# Sequence changes in a nanobody against a NifU family protein from Saprospiraceae bacterium

Target, NifU family protein: MNELLERIESALDEVRPHLRVDGGDIEVLEITPDNRLIVRWLGNCGTCTMSAMTLKGGVEQVLKTRVPEIISIEVEGAL

Starting nanobody: QVQLVESGGGLVQPGGSLRLSCAASGFTFSKYPMSWVRQAPGEGFEWVSSIYRAGQTLDGDSAKGRFTTSRDDAKNTLYLQMSNLQPEDTGVYYCATSARISGEFAFDSWGQGTQVTVSS

Structure prediction before any mutation:
């Protein structure tokens, strides 16, 4: 069992309801050995640059509060 | 197009073991997390486990201590090694590409499933 990943997913669950309102979601792809979190955006959350930046900011705030070990959140993939 | 084909199910006695496989094609398997889910007769889906692309796993309550999830990116194959099987593990097992949502599942793609039956 990976306790760090459990904590990351639990923290992300706080923001996922907001993402789903916009037709989107967030998927964890990996956590690197130096604690960089690699994610991708899912769904029709949009090609809108402002929405993507606002959602990333919200995700970063929740993770900074609940999983301070994470150095960075890096977005990969469709959004 | 994405294809996921599960295999390795069967009839086994309580306490027995099975190894399930999921052959994946139509996407770059190594870039994405994969999940196992199951469905008992007349019930909803239950998340069993997920494996991230770097190989770390996250297990549901039913899998902890009994099931091991692994992947072979060279073969585009996801595995579930099940041990100490009990009658409540009976069901159809699916592999999926998925986004996890608050203890619920969201599937992008999933296979046809493979039947596991645990009975004396």
């Amino acid at each position: 069992m990976n306790e760090l990943l459990e904590r990351i997913e639990s923290a992300l669950d706080e923001v996922r309801p907001h993402l789903r309102v916009d037709g989107g979601d967030i998927e964890v792809l990996e956590i690197t050995p130096d604690n960089r979190l690699i994610v991708r955006w899912l769904g029709n959350c949009g090609t809108c640059t402002m929405s993507a930046m606002t959602l990333k900011g919200g995700v970063e705030q929740v993770l900074k509060t609940r999983v301070p070990e994470i150095i960075s959140i890096e977005v990969e993939g469709a959004l | 197009q994405v294809q996921l084909v599960e295999s390795g199910g069967g009839l086994v006695q309580p306490g027995g073991s099975l190894r399930l496989s999921c052959a994946a094609s139509g996407f770059t398997f190594s870039k994405y997390p994969m999940s196992w889910v199951r469905q008992a007769p007349g019930e909803g889906f239950e998340w069993v486990s997920s494996i991230y692309r770097a190989g770390q796993t996250l297990d549901g309550d039913s899998a902890k201590g009994r099931f091991t999830t692994s992947r072979d990116d060279a073969k585009n194959t996801l595995y579930l090694q099940m041990s100490n099987l009990q009658p409540e593990d009976t069901g159809v097992y699916y592999c999926a590409t998925s986004a996890r949502i608050s203890g619920e599942f969201a599937f992008d793609s999933w296979g046809q499933g493979t039947q596991v039956t645990v009975s004396s």

The structures and the binding effects are both computed, the effects by scoring interfaces that a model generates, and none is measured. Residues are numbered sequentially along each chain, not by an antibody scheme.

## A106K and D108E

Both mutations are in CDR3 of the binder. In the starting design, the first baseline, A106 has no steady contact with the target, while D108 forms a salt bridge with target R40. By the score, this candidate is level with the baseline, which stays as it is. K106 still finds no steady partner, and E108 only grazes R40 and L42. The backbone hydrogen bond from binder S102 to target D13 also disappears. Glutamate keeps the negative charge of aspartate, which may be why little changes overall.

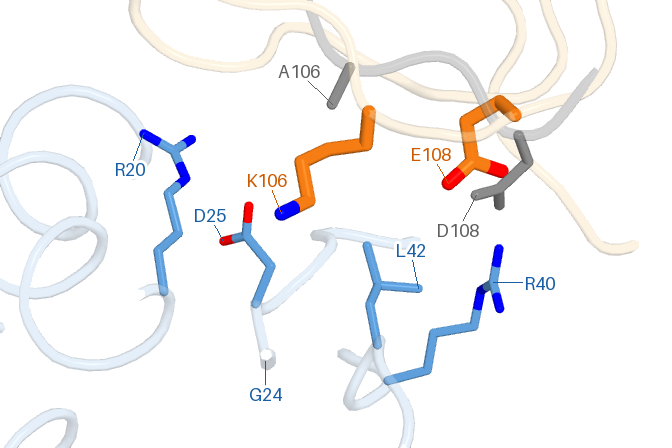
Close-up of D108E and A106K near target residues R20, D25, R40 and L42, with the old side chains in gray, the new ones in orange and the target in blue. Throughout, dashed lines are the polar contacts of just the one model drawn; the discussion ignores those that don't recur across predictions.

## E104D and D108E

D108E returns, now paired with E104D, also in CDR3. E104 has no steady target contact in the baseline; D108 holds its salt bridge with R40. The candidate again proves level by the score, and neither mutation is carried forward. This time E108 keeps the salt bridge with R40, and D104 comes lightly against target R20. The S102 hydrogen bond to D13 is lost once more. Both swaps preserve negative charge, consistent with a small net effect.

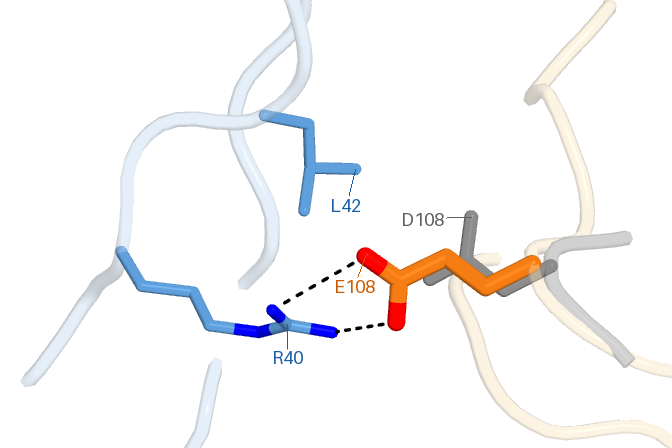
Close-up of D108E beside target residues R40 and L42.

## L58F, S98V, A99N and G103K

Four mutations arrive together. L58, in CDR2, packs against target E6. In CDR3, S98 lightly touches target E27, A99 packs against the same residue, and G103 has no steady contact. The candidate is far inferior by the score, so the baseline is kept. The model finds no reliable placement for it, so there are no new contacts to interpret. The larger side chains at 58, 98 and 99 may fit poorly, but the set cannot show which mutation matters.

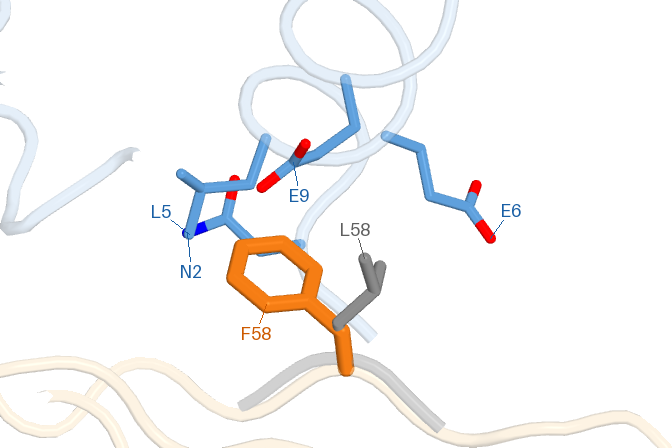
Close-up of L58F laid onto the earlier design's pose, with target residues N2, L5, E6 and E9.

## Y52F and R100K

Y52, in CDR2, packs against target L5, V28 and L29 and hydrogen-bonds to target E9. R100, in CDR3, gives a backbone hydrogen bond to target R16. With both mutated, the candidate is far inferior by the score, and the baseline does not move. No trustworthy pose emerges. Phenylalanine keeps the aromatic ring but lacks the hydroxyl, so its side chain cannot replace the hydrogen bond to E9. That is a plausible part of the loss, although R100K may contribute.

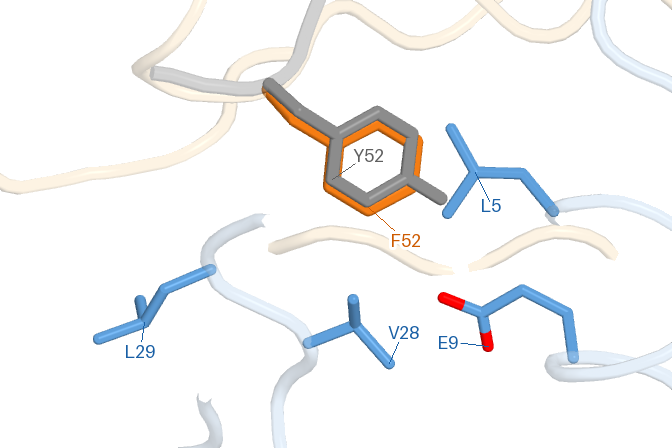
Close-up of Y52F with target residues L5, E9, V28 and L29.

## Y52F and S102T

Y52F is tried again, this time with S102T in CDR3. S102 packs against target D13 and reaches it with a backbone hydrogen bond, while Y52 has the contacts just described. By the score the result is again far inferior to the baseline, which is retained. The interface is once more unresolved. The missing tyrosine hydroxyl is a shared feature of the two Y52F candidates, but each carries a second mutation, so neither isolates its effect.

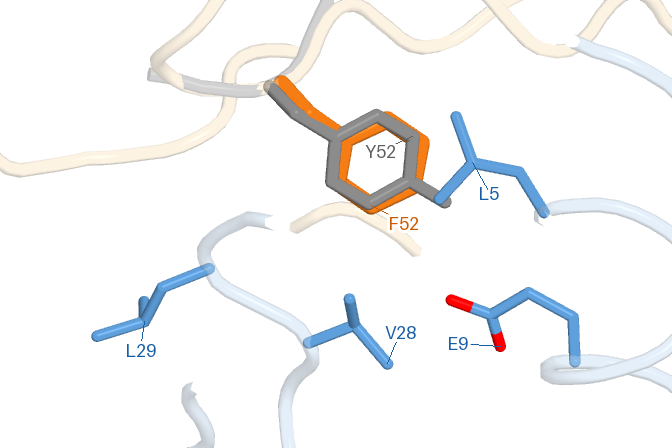
Close-up of Y52F, paired here with S102T, with target residues L5, E9, V28 and L29.

## S98G, E104D, A106K and D108E

All four mutations lie in CDR3. S98 lightly touches target E27, E104 and A106 lack steady contacts, and D108 pairs with R40. Together they make a candidate that is superior by the score, and all four are carried into the new baseline. D104 now forms a salt bridge with target R20, although it also sits near the like-charged D25. E108 keeps its bridge to R40 while lying close to E27, another like charge. G98 still only brushes E27, K106 remains without a steady contact, and L58 gains packing on target L5.

The added pairing with R20 may help. However, E104D with D108E was level earlier, as was A106K with D108E, so the gain belongs to the combination.

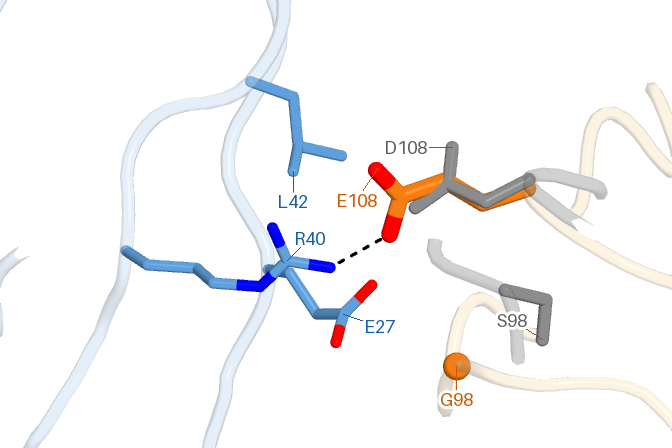
Close-up of D108E and S98G with target residues E27, R40 and L42.

## P33R and Y52I

P33, in CDR1, packs against target E27 and L29. Y52 retains its packing on L5, V28 and L29 and its hydrogen bond to E9. Replacing both gives a candidate far inferior by the score; the baseline stands. The model offers no dependable pose. Isoleucine is hydrophobic but has neither an aromatic ring nor a hydroxyl, so it cannot reproduce tyrosine's role. The share due to the bulky, charged R33 is unknown.

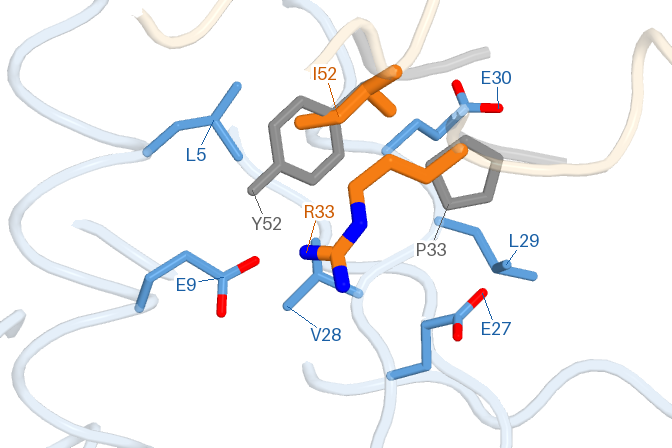
Close-up of P33R and Y52I laid onto the earlier design's pose, with target residues L5, E9, E27, V28, L29 and E30.

## R53P, D59E, D104L and E108P

R53, in CDR2, forms salt bridges with target E30 and E76, packs on L29 and E30, and shares a backbone-to-backbone hydrogen bond with L29. D59, also in CDR2, lightly touches target M1. In CDR3, D104 pairs with R20 and E108 with R40. The candidate carrying all four mutations is far inferior by the score, leaving the baseline unchanged. P53 keeps only packing on L29, E59 grazes N2, and L104 and P108 have no steady contacts. K31 of the binder gains a backbone hydrogen bond to R40. Three charged side chains have given way to uncharged ones, a likely reason for the drop.

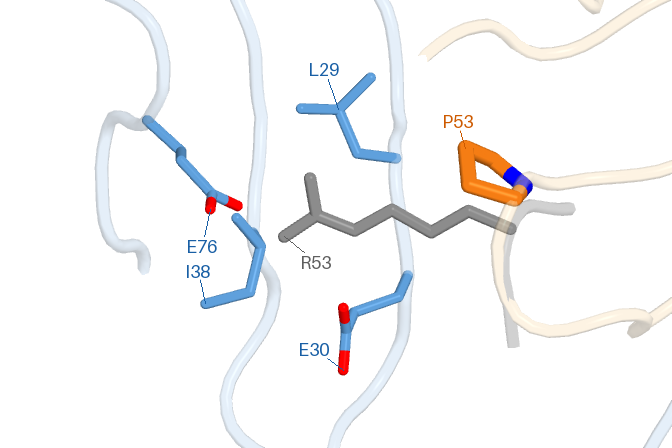
Close-up of R53P with target residues L29, E30, I38 and E76.

## G98A and R100I

Both positions are in CDR3. G98 lightly touches target E27, and R100 has no steady contact in this baseline. Mutating them leaves the candidate far inferior by the score, and neither change is kept. A98 still touches E27 lightly and I100 finds no steady partner, but the binder's whole pose shifts. The listed contacts do not explain the size of the loss.

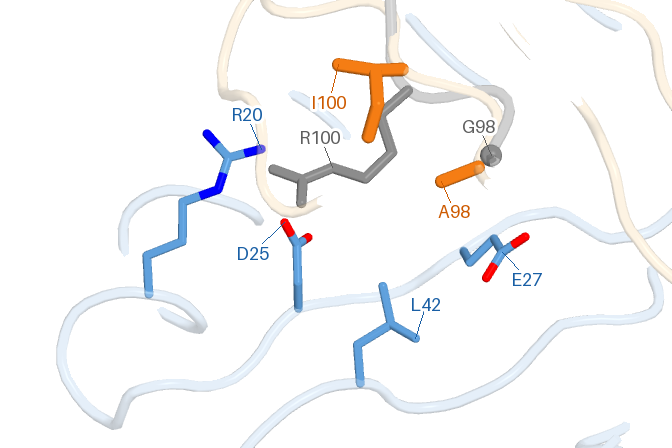
Close-up of R100I and G98A with target residues R20, D25, E27 and L42.

## A54L and T57W

These two CDR2 residues begin with light contacts: A54 with target E30, and T57 with target M1 and N2. By the score, the double mutant is superior, so L54 and W57 join the baseline. L54 now packs on E30. W57 packs on M1 and shares a backbone-to-backbone hydrogen bond with N2, while L58 also gains packing on M1. E108 no longer sits close to E27. Larger nonpolar side chains probably bury more surface here, though the pair does not reveal how the gain is divided.

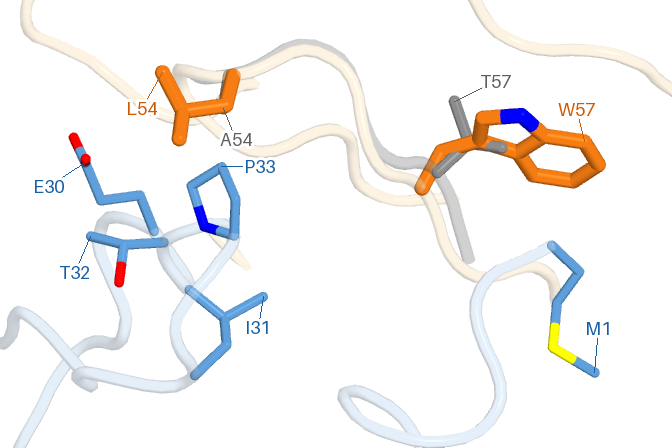
Close-up of A54L and T57W with target residues M1, E30, I31, T32 and P33.

## R100P and E108D

In the updated baseline, R100 forms a salt bridge with target D13, despite lying near the like-charged R16, and E108 pairs with R40. Changing both CDR3 residues makes the candidate far inferior by the score. The baseline is therefore kept. P100 only skims R16, and D108 has no steady contact. Y32 gains packing on R40, and I101 on R16 and D25, but Q56 loses L5 and L58 loses M1. The disappearance of both salt bridges is the likeliest cause; proline has no charge to offer D13.

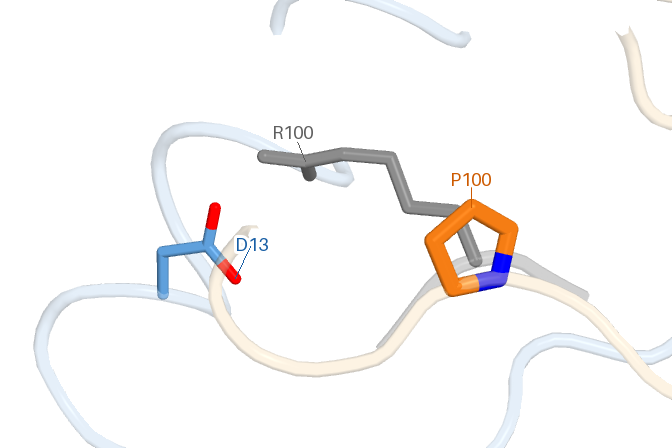
Close-up of R100P with target residue D13.

## S102A and E108S

S102 lightly touches target D13 and R20, and E108 holds the salt bridge with R40. The candidate with both CDR3 mutations is inferior by the score, and the baseline carries on without them. A102 gives a backbone hydrogen bond to R20, but S108 makes no steady contact, and Y32 loses its packing on target L79. Serine has no charge to pair with R40, which may account for some of the decline.

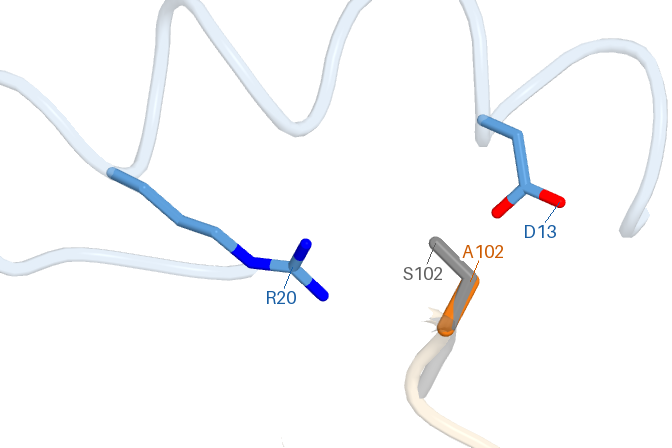
Close-up of S102A with target residues D13 and R20.

## Y32S and R100K

Y32, in CDR1, packs on target L79; R100, in CDR3, pairs with D13. Here too the candidate is inferior by the score, and the baseline remains. Neither S32 nor K100 has a steady contact. I101 gains packing on R16, while P33 loses its packing on E27. Serine is too small to replace tyrosine's aromatic surface. Lysine keeps the positive charge, yet the modelled salt bridge is absent.

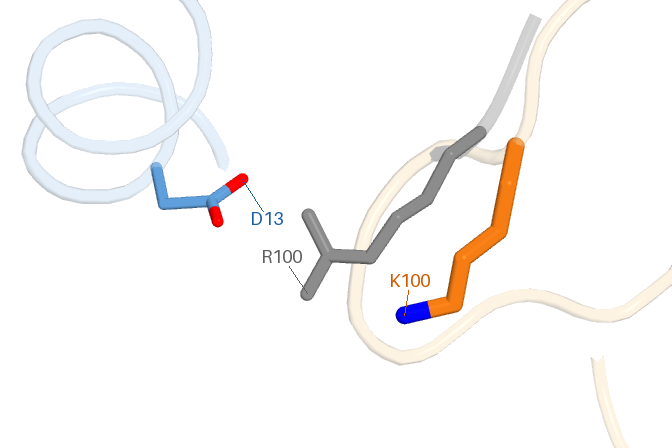
Close-up of R100K with target residue D13.

## P33H and W57T

P33 packs on target E27 and L29. W57 packs on M1 and shares the backbone hydrogen bond with N2; W57T restores the starting residue. This candidate is far inferior by the score, so P33 and W57 both stay. H33 packs on E27, and its side chain hydrogen-bonds to the backbone of V28, but the packing on L29 is gone. T57 only touches M1 and N2 lightly. Contacts from Y32 to L79, L58 to N2 and A99 to E27 are also lost. Threonine's smaller surface is a reasonable partial explanation.

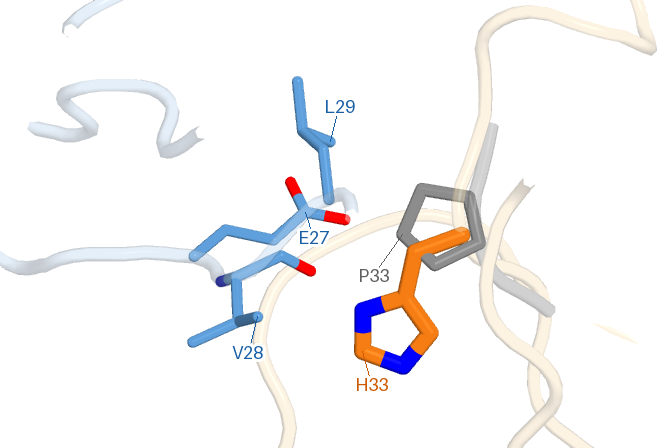
Close-up of P33H with target residues E27, V28 and L29.

## Y52W and A99Y

Y52 has the same contacts as before, with L5, V28, L29 and E9. A99, in CDR3, gives a backbone hydrogen bond to target E27. The double mutant is far inferior by the score, and the baseline holds. Its binding pose cannot be modelled with confidence. Tryptophan is aromatic but larger than tyrosine, and tyrosine is much larger than alanine, so crowding is possible at either site.

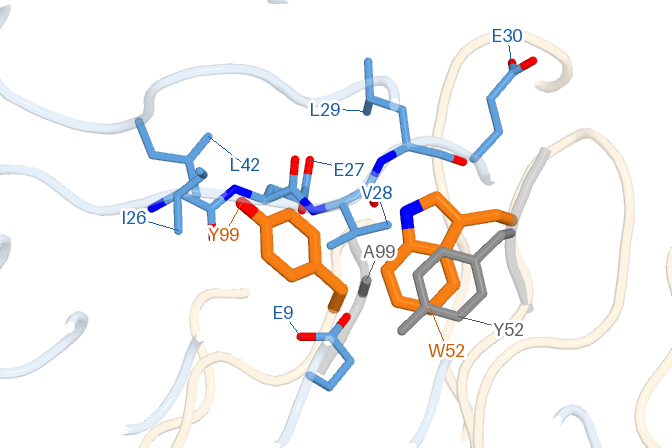
Close-up of Y52W and A99Y laid onto the earlier design's pose, with target residues E9, E27, V28, L29 and L42.

## Y32W, Y52R, L58F and G98D

Y32 packs on L79, and Y52 keeps its contacts with L5, V28, L29 and E9. L58 packs on M1, N2, L5, E6 and E9, while G98 lightly touches E27. Mutating all four yields a candidate far inferior by the score; none is adopted. No credible interface is recovered. D98 would bring a negative charge near E27, an unfavorable pairing, but the other three changes could matter as much or more.

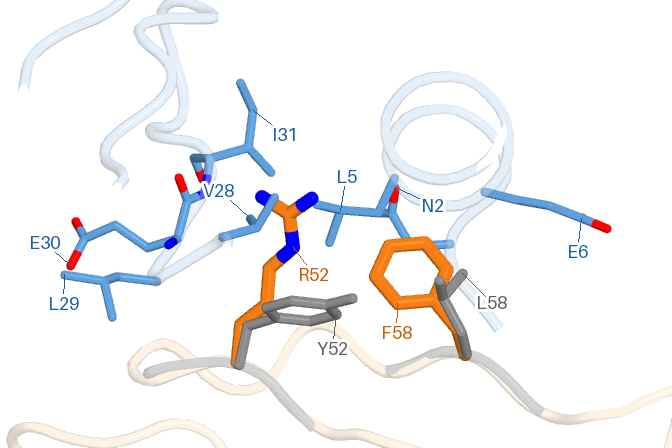
Close-up of Y52R and L58F laid onto the earlier design's pose, with target residues N2, L5, E6, V28, L29, E30 and I31.

## P33A, G98A, A99M and I101L

P33 packs on E27 and L29, G98 and I101 lightly touch E27 and R20 respectively, and A99 gives its backbone hydrogen bond to E27. The four-mutation candidate is far inferior by the score, and the baseline is left intact. A33 makes only light contacts with E27, V28 and L29. A98 and M99 merely touch E27, and the A99 hydrogen bond is gone. L101 gains packing on E9, while Y32 loses L79. Alanine's smaller side chain may weaken the packing at position 33, but the effects are not separable.

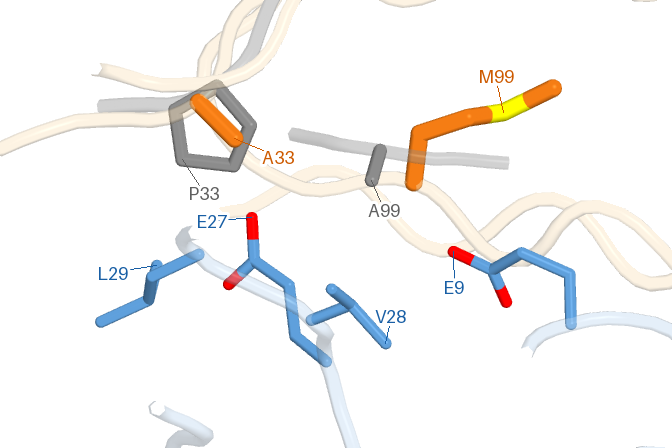
Close-up of P33A and A99M with target residues E9, E27, V28 and L29.

## Y32Q and Y52K

Y32 packs on L79; Y52 packs on L5, V28 and L29 and hydrogen-bonds to E9. With both tyrosines replaced, the candidate is inferior by the score, and the baseline is unchanged. Q32 hydrogen-bonds to R40. K52 packs on L5 and V28, forms a salt bridge with E9 and hydrogen-bonds to the backbone of V28. A99 gains packing on E27, but E108 loses its bridge to R40, Q56 loses L5 and L58 loses N2. The new polar contacts apparently do not make up for the lost aromatic surface and these other contacts.

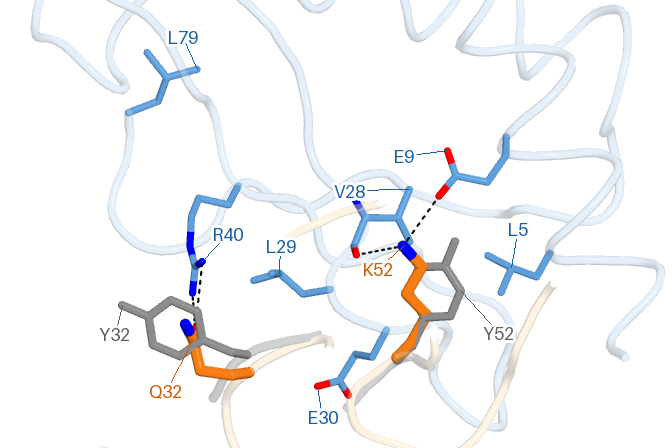
Close-up of Y52K and Y32Q with target residues L5, E9, V28, L29, R40 and L79.

## The overall best design

The best design carries S98G, E104D, A106K and D108E together with A54L and T57W. It is far superior to the starting nanobody by the score, and its modelled interface is confident.

Final nanobody: QVQLVESGGGLVQPGGSLRLSCAASGFTFSKYPMSWVRQAPGEGFEWVSSIYRLGQWLDGDSAKGRFTTSRDDAKNTLYLQMSNLQPEDTGVYYCATGARISGDFKFESWGQGTQVTVSS

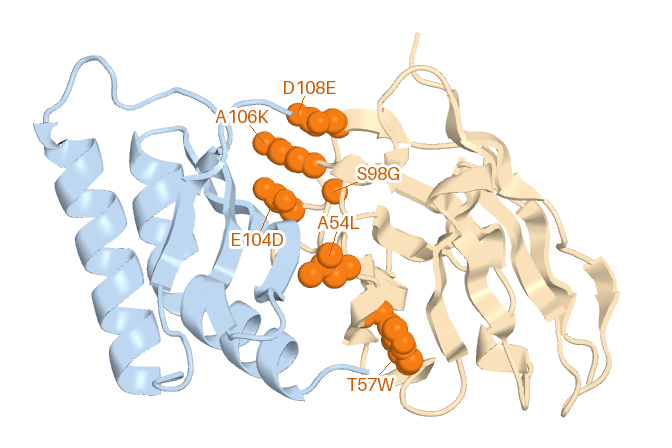
The whole final complex, with the target in pale blue, the binder in pale orange and the side chains that differ from the start as orange spheres.

## What this target wants from a binder

The predictions favor a CDR2 that combines nonpolar surface with well-placed polar groups. At position 52, tyrosine offers both an aromatic ring for L5, V28 and L29 and a hydrogen bond to E9. Candidates with F, I, W, R or K there all score below their baselines, though always alongside other mutations. Large nonpolar residues at 54 and 57 suit E30 and M1, and L58 adds packing along M1, N2, L5, E6 and E9. R53 is worth keeping for its pairing with E30 and E76, although its only replacement came in a group of four.

In CDR1, P33 packs on E27 and L29, and Y32 packs on L79. No replacement tried at either position accompanies a gain.

In CDR3, the predictions favor negative charge facing R20 and R40, from positions 104 and 108. Aspartate and glutamate score about level at 108 in the starting design, but the later return to aspartate, made with R100P, loses the contact. R100 can pair with D13, and none of its replacements helps. Small residues at 98 and 99 look prudent near E27, since the larger ones tried fall in losing combinations.

The main things to avoid are uncharged residues at 104 and 108, loss of the tyrosine at 52, and shrinking W57. Because mutations were combined throughout, these are preferences to test one at a time, not settled rules.